A surface that mixes long, charged side chains with exposed backbone and small nonpolar patches poses a problem of balance: a binder must cover the patches while compensating polar groups for the water they lose. The site considered here lay on pseudouridine synthase from Ligilactobacillus, and the binder was an 82-residue miniprotein.

Target sequence: MQYFIHKTDSKKEAAGKILRQNGISGRTLKKIRQGAGRILYQKKVITERTKINGEATLILDLKPEQPDPNVAQSTLPIEIITEDQHFLALNKDAQTTSVPGPANSTTTLANRALGYAQTQSQPYVPHILTRLDFDTSGVVLFAKSNFIQSMVQDQITNHTMKKEYLAVVSGRLPNDHGMIDLPLKKESYESARRIVASDGKPSQTEYWVQERFEDATMIKVRLHTGRTHQIRAHFAHLGFPLIGDELYGGPTQLIHRQMLHAAHLELVNPFTDQPESFNASLPDDFQDALIHLRKNQA

Starting binder: MTLLELVEKVYEKKGDVEISVRLKSGNTFYFDSDGEKAATDPKGKFIPVKLDEEVEEFELNIYLGDNVVTLYDIEELEEYLK

In silico complex, binder last:
Amino acid sequence: MQYFIHKTDSKKEAAGKILRQNGISGRTLKKIRQGAGRILYQKKVITERTKINGEATLILDLKPEQPDPNVAQSTLPIEIITEDQHFLALNKDAQTTSVPGPANSTTTLANRALGYAQTQSQPYVPHILTRLDFDTSGVVLFAKSNFIQSMVQDQITNHTMKKEYLAVVSGRLPNDHGMIDLPLKKESYESARRIVASDGKPSQTEYWVQERFEDATMIKVRLHTGRTHQIRAHFAHLGFPLIGDELYGGPTQLIHRQMLHAAHLELVNPFTDQPESFNASLPDDFQDALIHLRKNQA
Amino acid sequence: MTLLELVEKVYEKKGDVEISVRLKSGNTFYFDSDGEKAATDPKGKFIPVKLDEEVEEFELNIYLGDNVVTLYDIEELEEYLK
């Protein structure tokens, strides 16, 4: 796999310094020294110590990754939002775990992404960049290599990826816009629930009302932090639990999972320096629930 | 580095994490922030945890809500902890 790195200034510098200035990690340089890749300049293999004068293009030619034989590959279906040179974006269904773990090690979205990727004409190993709760639908983003993953890690760590959710809470929210800035922690060792508590971790959820129904409100949600169940726990605490969210006390007559959908994800592509957006269509169960809510307000 | 040293570094400032470790013995070790831990031999049989074993490689997932940071070696972990 080849990646193009552009040196845009006129200074004479070592290739390794140029690469680091362009976001290439020390781990990637170490792998190249160990024979897992090479640096090309003007069709010649160079080292990170090679001095480059003027504007130039360097090519990182990295060996393909091998899948971990202990990670199961699943043939269960996926819905692809888009796939390009750098990313695989999937629309996760409800009732699907994002990553392998003790409860499911074989059929998670990550297992399915790996199964898909290994059947492609140029097989690859996808690396998950985001995750969603079991019963939350929407965008899950994968990097198509650990190198691409390393190039976007700062955006992940600093929460600069822009994420928007669509949700439906029970009840009519009084304000068209709000910020929920309340700390969250686990309710107890044995509970899956999160609760608002002064000794919890900082948690900030911003929302905008999109549509009000007779006894429900559809909202667009932006997270400024990302705690487990943050949207679900925050709205439950305010007395407006998500419709379908049994764990947090939402009504389940209309739908049997939380009406929460990760609708939009945006990042800056580190190879093009341009915004790249991923938009997940609403699943059928969410759309059907909206139709019922709209009809019932008459 | 030893498994103990790795576990101690992961615990320093971590919230929601899980780690999978391959040891030089061929044994594997799993640990998460909920206190789940297990060690297995190369055939997948559960064995007692031996903290003095040497780490060959690891995959550390750090969960920042719905964001996932994955780290693969000690240099990355040390940089992250800065």

All structures were computed, so every effect on binding is a prediction, not a measurement.

At the start, the binder's fifth strand paired with the backbone of target Leu129, while the preceding loop met target Arg131, Lys163 and Gly226. Each round altered the best binder so far, called the working design.

## Round 1: Arg22Asp and Leu64Arg

Binder Arg22, on the first strand, grazed target Asp68 and Asn70; binder Leu64, on the fourth, grazed target Ile156, Thr157, His159 and Gly226. The predicted interface was far worse than the working design's. The variant could not be placed reliably, leaving the effects of the charge reversal and the added charge unresolved.

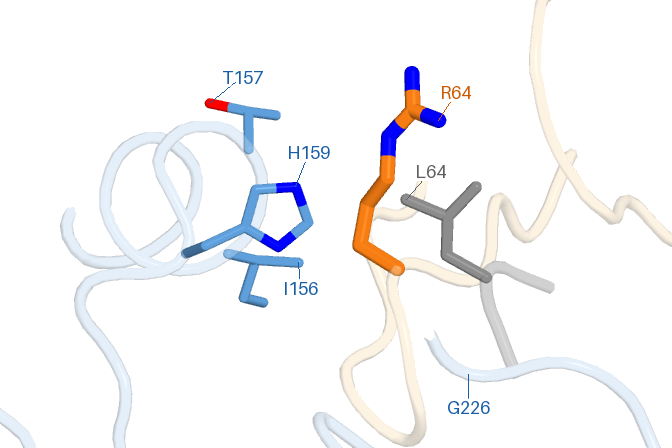
Leu64Arg near target Ile156, Thr157, His159 and Gly226, with the old side chain gray, the new one orange and target residues blue. The close-ups each come from a single predicted structure, whose polar contacts are dashed; the description keeps to bonds found in a majority of the models.

## Round 2: Leu64Ser

The same lightly engaged leucine became serine. This presumably made the binder far inferior to the working design. No dependable pose emerged, so contacts could not explain why this sequence tolerated the smaller, polar residue poorly.

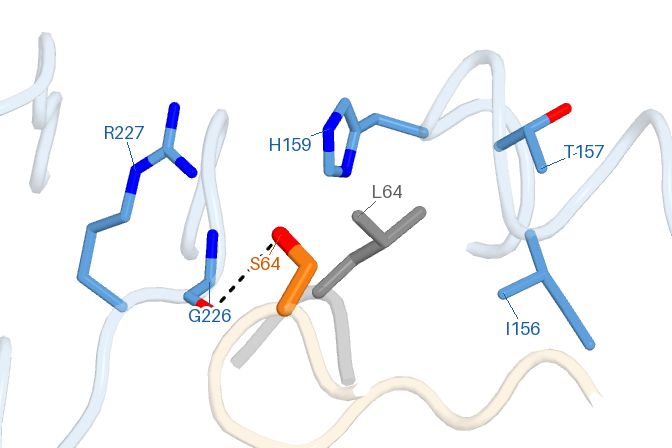
Leu64Ser beside target Ile156, His159, Gly226 and Arg227.

## Round 3: Lys14Leu and Glu36Asn

Neither binder Lys14, in the first helix, nor Glu36, on the third strand, had a steady target partner. The pair was predicted to stabilize binding and was carried forward. Binder Asn36 now rested against target Pro102, while binder Leu14 remained unengaged. A neutral amide may suit the proline ring better than a carboxylate, but neither change was tested alone.

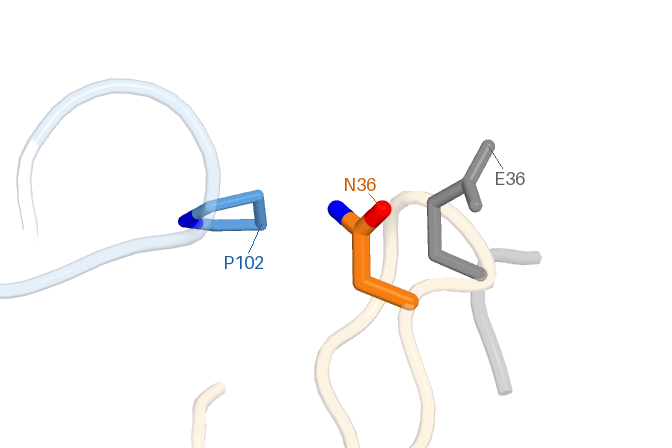
Glu36Asn beside target Pro102.

## Round 4: Gly44Gln

Binder Gly44 sat in a loop without lasting target contact. The variant was expected to keep roughly the working design's affinity and was not adopted. The glutamine hydrogen-bonded to target Asn70 and the Pro69 backbone, perhaps only repaying the cost of displacing water.

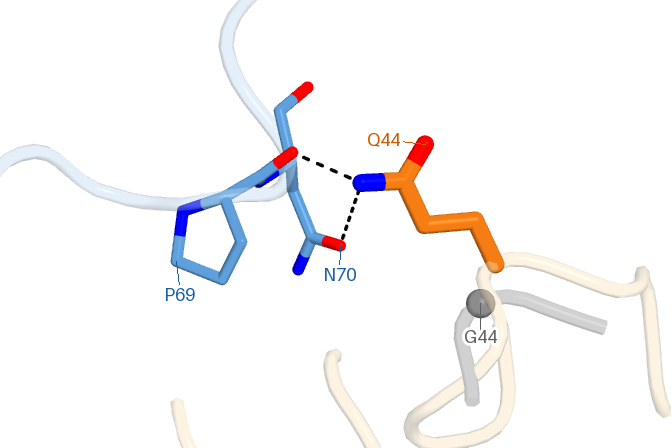
Gly44Gln with target Pro69 and Asn70.

## Round 5: Asn67Phe

Binder Asn67, on the fifth strand, lay against target Ile156 and hydrogen-bonded to target Lys163. The modelled interface was far worse than the working design's. No reliable placement was found; phenylalanine cannot make that hydrogen bond and may have been too bulky.

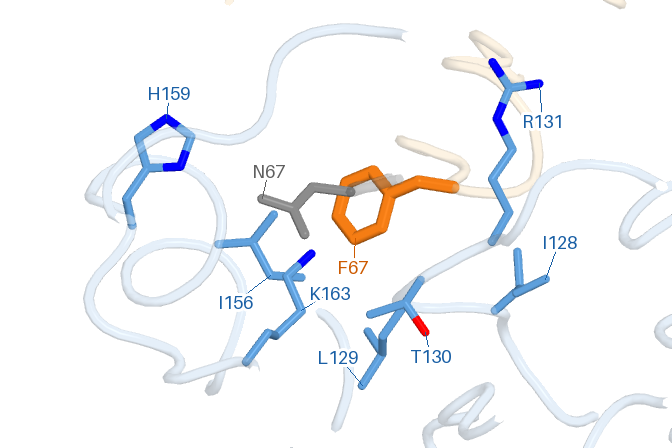
Asn67Phe laid onto the earlier pose, near target Ile156, His159 and Lys163.

## Round 6: Val68Ser

Binder Val68, on the fifth strand, contacted target Ile128 through Arg131 and paired with the Leu129 backbone. Serine presumably made the binder far superior, and it entered the working design.

It kept the backbone pairing but touched only target Ile128 and Leu129. The pose shifted: the backbones of binder Lys13 and Leu14 bonded to target Lys201 and Arg227, respectively, and binder Asp16 moved its salt bridge from target Arg131 to Arg194. Binder Asn36 left target Pro102. The smaller side chain may have allowed a better overall seating.

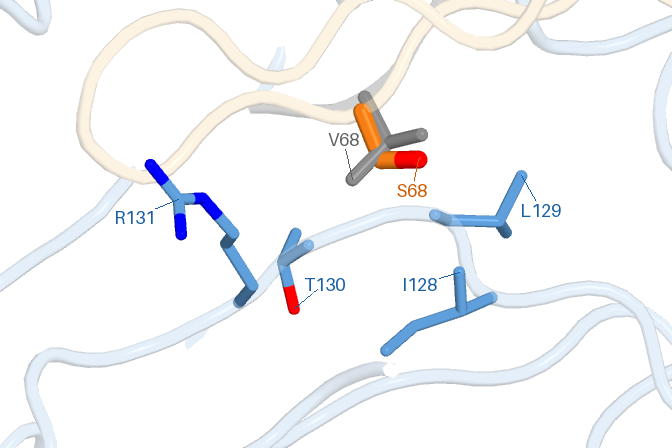
Val68Ser against target Ile128, Leu129, Thr130 and Arg131.

## Round 7: Tyr30Phe

Binder Tyr30, on the second strand, covered target Gly101 and Pro102. The computed verdict was destabilizing for binding. Phenylalanine retained only the proline contact, and the bond from binder Leu14 to target Arg227 was among the losses elsewhere. Despite some new contacts, removing the hydroxyl apparently left the binder less well seated.

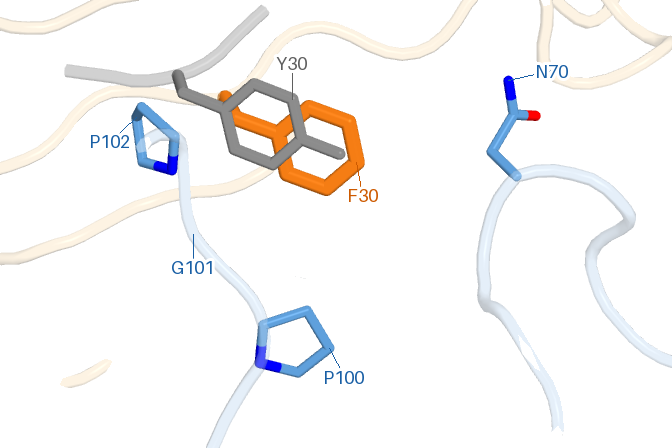
Tyr30Phe near target Asn70, Pro100, Gly101 and Pro102.

## Round 8: Leu14Val, Glu18Asp, Tyr30Phe and Glu76Ala

Binder Glu18 and Glu76 formed salt bridges with target Arg131 and Arg27, respectively; binder Leu14 bonded to target Arg227, and binder Tyr30 covered the target's Pro102 loop. The variant was expected to lose much of the working design's affinity. Its pose was uncertain. Shortening one acid and removing another may have compounded the cost of Tyr30Phe.

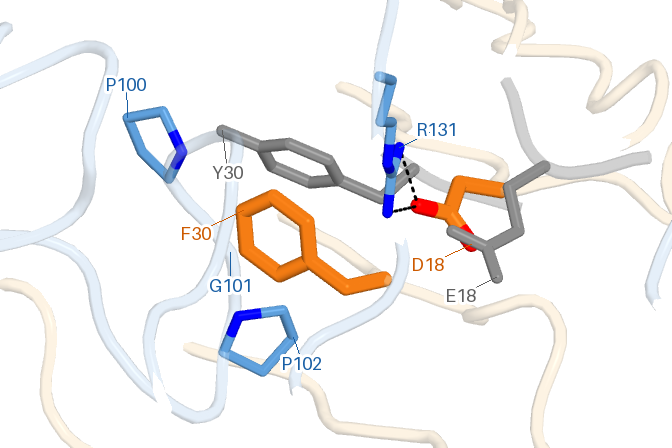
Tyr30Phe and Glu18Asp with target Gly101, Pro102 and Arg131.

## Round 9: Lys43Asn and Asn67Phe

Binder loop residue Lys43 brushed target Asn70, while binder Asn67 still met target Ile156 and Lys163. The interface was likely far worse than the working design's. Again no trustworthy pose appeared, consistent with the effect of Asn67Phe alone.

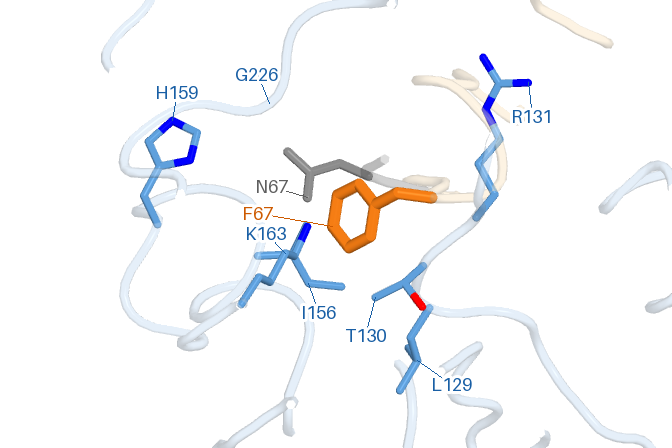
Asn67Phe superimposed on the earlier pose, among target Arg131, Ile156 and Lys163.

## Round 10: Tyr30Phe, Ser68Val, Ile74Val and Glu76Asp

Binder Tyr30 and Ser68 met the target's Pro102 and Leu129 loops. In the binder's second helix, Ile74 had no steady partner and Glu76 paired with target Arg27. These changes presumably left the binder far inferior to the working design.

The aspartate kept the salt bridge, and binder Val68 regained target Thr130 and Arg131, but the phenylalanine lost target Gly101. The pose shifted, undoing the bonds gained in round 6, which may have contributed.

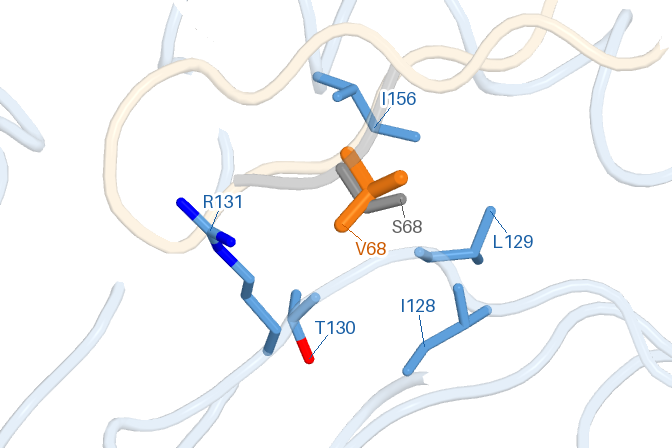
Ser68Val with target Ile128 through Arg131 and Ile156.

## Round 11: Glu18Lys, Glu57Asp, Leu64Asp and Asp66Ile

Binder Glu18, Glu57 and Asp66 formed salt bridges with target Arg131, Lys30 and Lys163, respectively, and binder Leu64 leaned on target Arg227. The prediction was strongly destabilizing for binding.

Those bridges vanished, as did the hydrogen bond from binder position 66 to target Tyr165. Binder Asp64 paired with target Lys201 and Arg227, apparently too little compensation on so basic a surface.

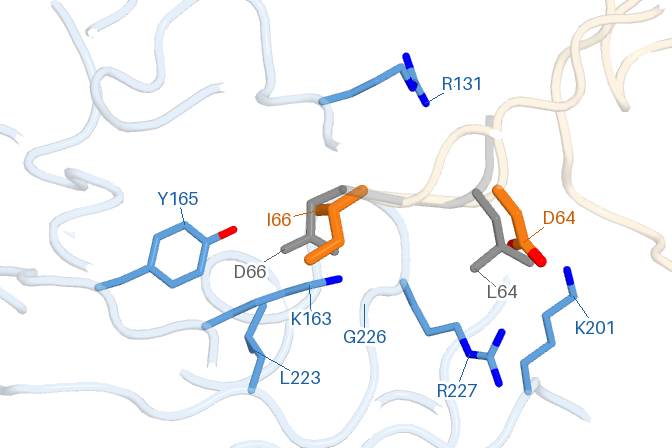
Asp66Ile and Leu64Asp among target Lys163, Tyr165, Lys201 and Arg227.

## Round 12: Tyr30Phe, Phe46Pro, Leu64Ser and Ser68Val

Binder Tyr30 and, faintly, Phe46 touched target Pro102; binder Leu64 met target Arg227, and binder Ser68 met target Ile128 and Leu129. Predicted affinity fell far below the working design's.

In a shifted pose, binder Phe30 and Pro46 had no steady partners, Ser64 made only glancing contact, and Val68 regained its broader footprint. Releasing the target's Pro102 loop plausibly contributed.

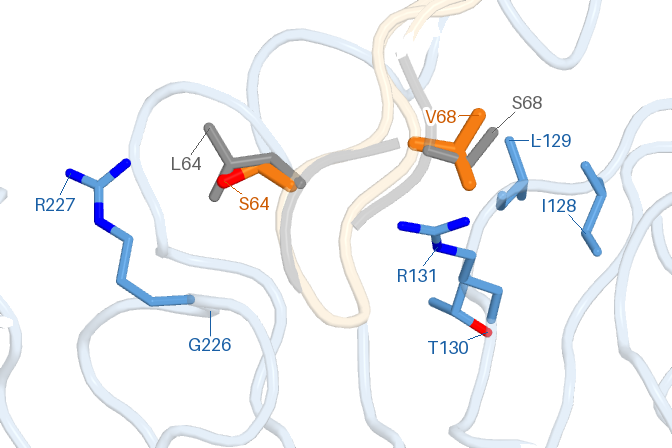
Ser68Val and Leu64Ser near target Leu129, Arg131, Gly226 and Arg227.

## Round 13: Tyr63Trp and Asp66Thr

Binder Tyr63, on the fourth strand, rested on target Val99 and Arg131, while the binder's Asp66 side chain engaged target Lys163 and Tyr165. The computed interface was far worse than the working design's.

Tryptophan kept tyrosine's partners, but threonine replaced the salt bridge with a hydrogen bond and lost target Tyr165, and the pose shifted. As in round 11, the missing carboxylate was a plausible but unisolated cause.

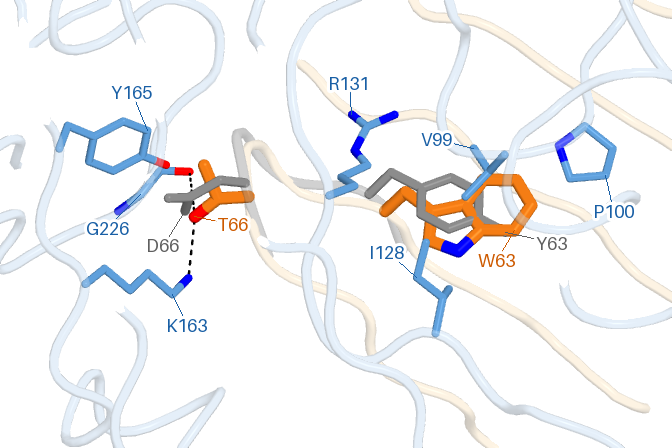
Asp66Thr and Tyr63Trp with target Val99, Arg131, Lys163 and Tyr165.

## Round 14: Leu71Pro

Binder Leu71, on the fifth strand, only skimmed target Gln153. Proline presumably made the binder far inferior to the working design. It grazed target Arg27, while binder Thr70 and Tyr72 lost hydrogen bonds to target Gln153 and Asn146. Proline's constrained backbone probably distorted the strand.

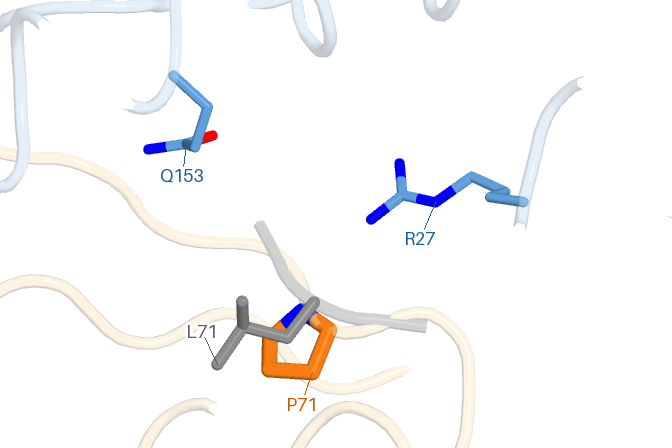
Leu71Pro with target Arg27 and Gln153.

## Round 15: Gly44Gln, Leu64Ser, Ser68Val and Tyr80Phe

Binder Gly44 was unengaged, while binder Leu64, Ser68 and second-helix Tyr80 met target Arg227, Leu129 and Thr157, respectively. The combination was predicted to stabilize binding and became the working design.

Binder Gln44 hydrogen-bonded to target Ser105 and the Asn70 backbone, and binder Arg22 gained target Val71. The valine recovered target Thr130 and Arg131, the phenylalanine kept target Thr157, and the serine made little contact. Leu64Ser and Ser68Val had also appeared in round 12, so their effects probably depended on the surrounding sequence. No single change could be credited.

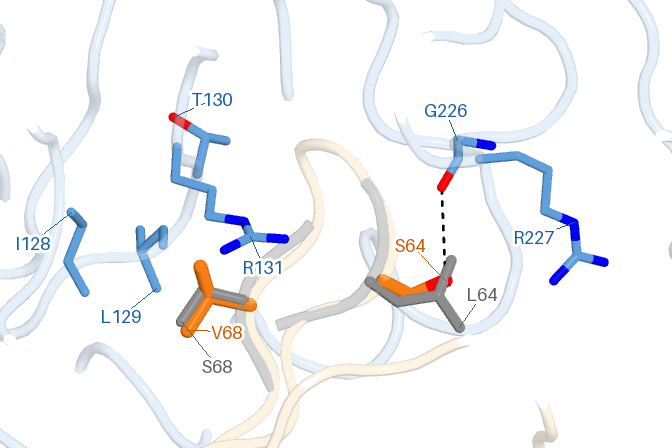
Ser68Val and Leu64Ser beside target Ile128 through Arg131, Gly226 and Arg227.

## What the predictions favored

The round 15 design was best overall, with a confidently modelled interface and far better predicted binding than the start. It carried Lys14Leu, Glu36Asn, Gly44Gln, Leu64Ser and Tyr80Phe.

Final binder: MTLLELVEKVYEKLGDVEISVRLKSGNTFYFDSDGNKAATDPKQKFIPVKLDEEVEEFELNIYSGDNVVTLYDIEELEEFLK

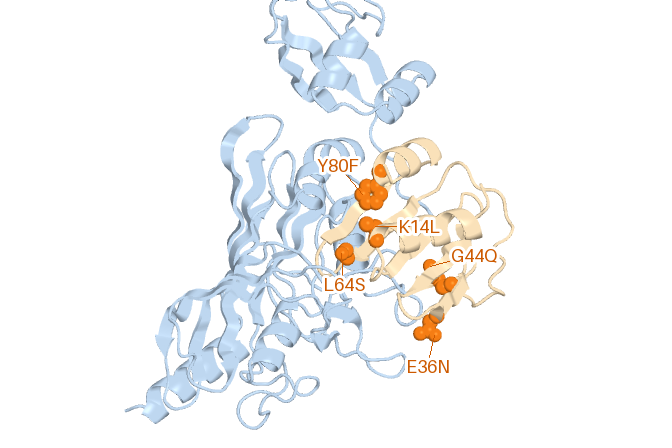
The final complex, with the target pale blue, the binder pale orange and side chains differing from the start as orange spheres.

The predictions favored an intact binder strand paired with target Leu129, with asparagine at binder position 67 and, depending on context, serine or valine at 68. They favored acids facing the target's bases: binder Asp66 at target Lys163, supported by binder Asp16, Glu18, Asp34 and Glu57. Tyrosine was preferred at binder position 30, over target Gly101 and Pro102, while binder Tyr63 and Tyr72 supplied further aromatic contact. Binder Gln44 and Ser64 were favored only as part of a combination.

The predictions disfavored phenylalanine at binder positions 30 and 67, proline at 71, and combinations that removed interface acids or put a charge at 64. New hydrogen bonds alone did not ensure better predicted binding.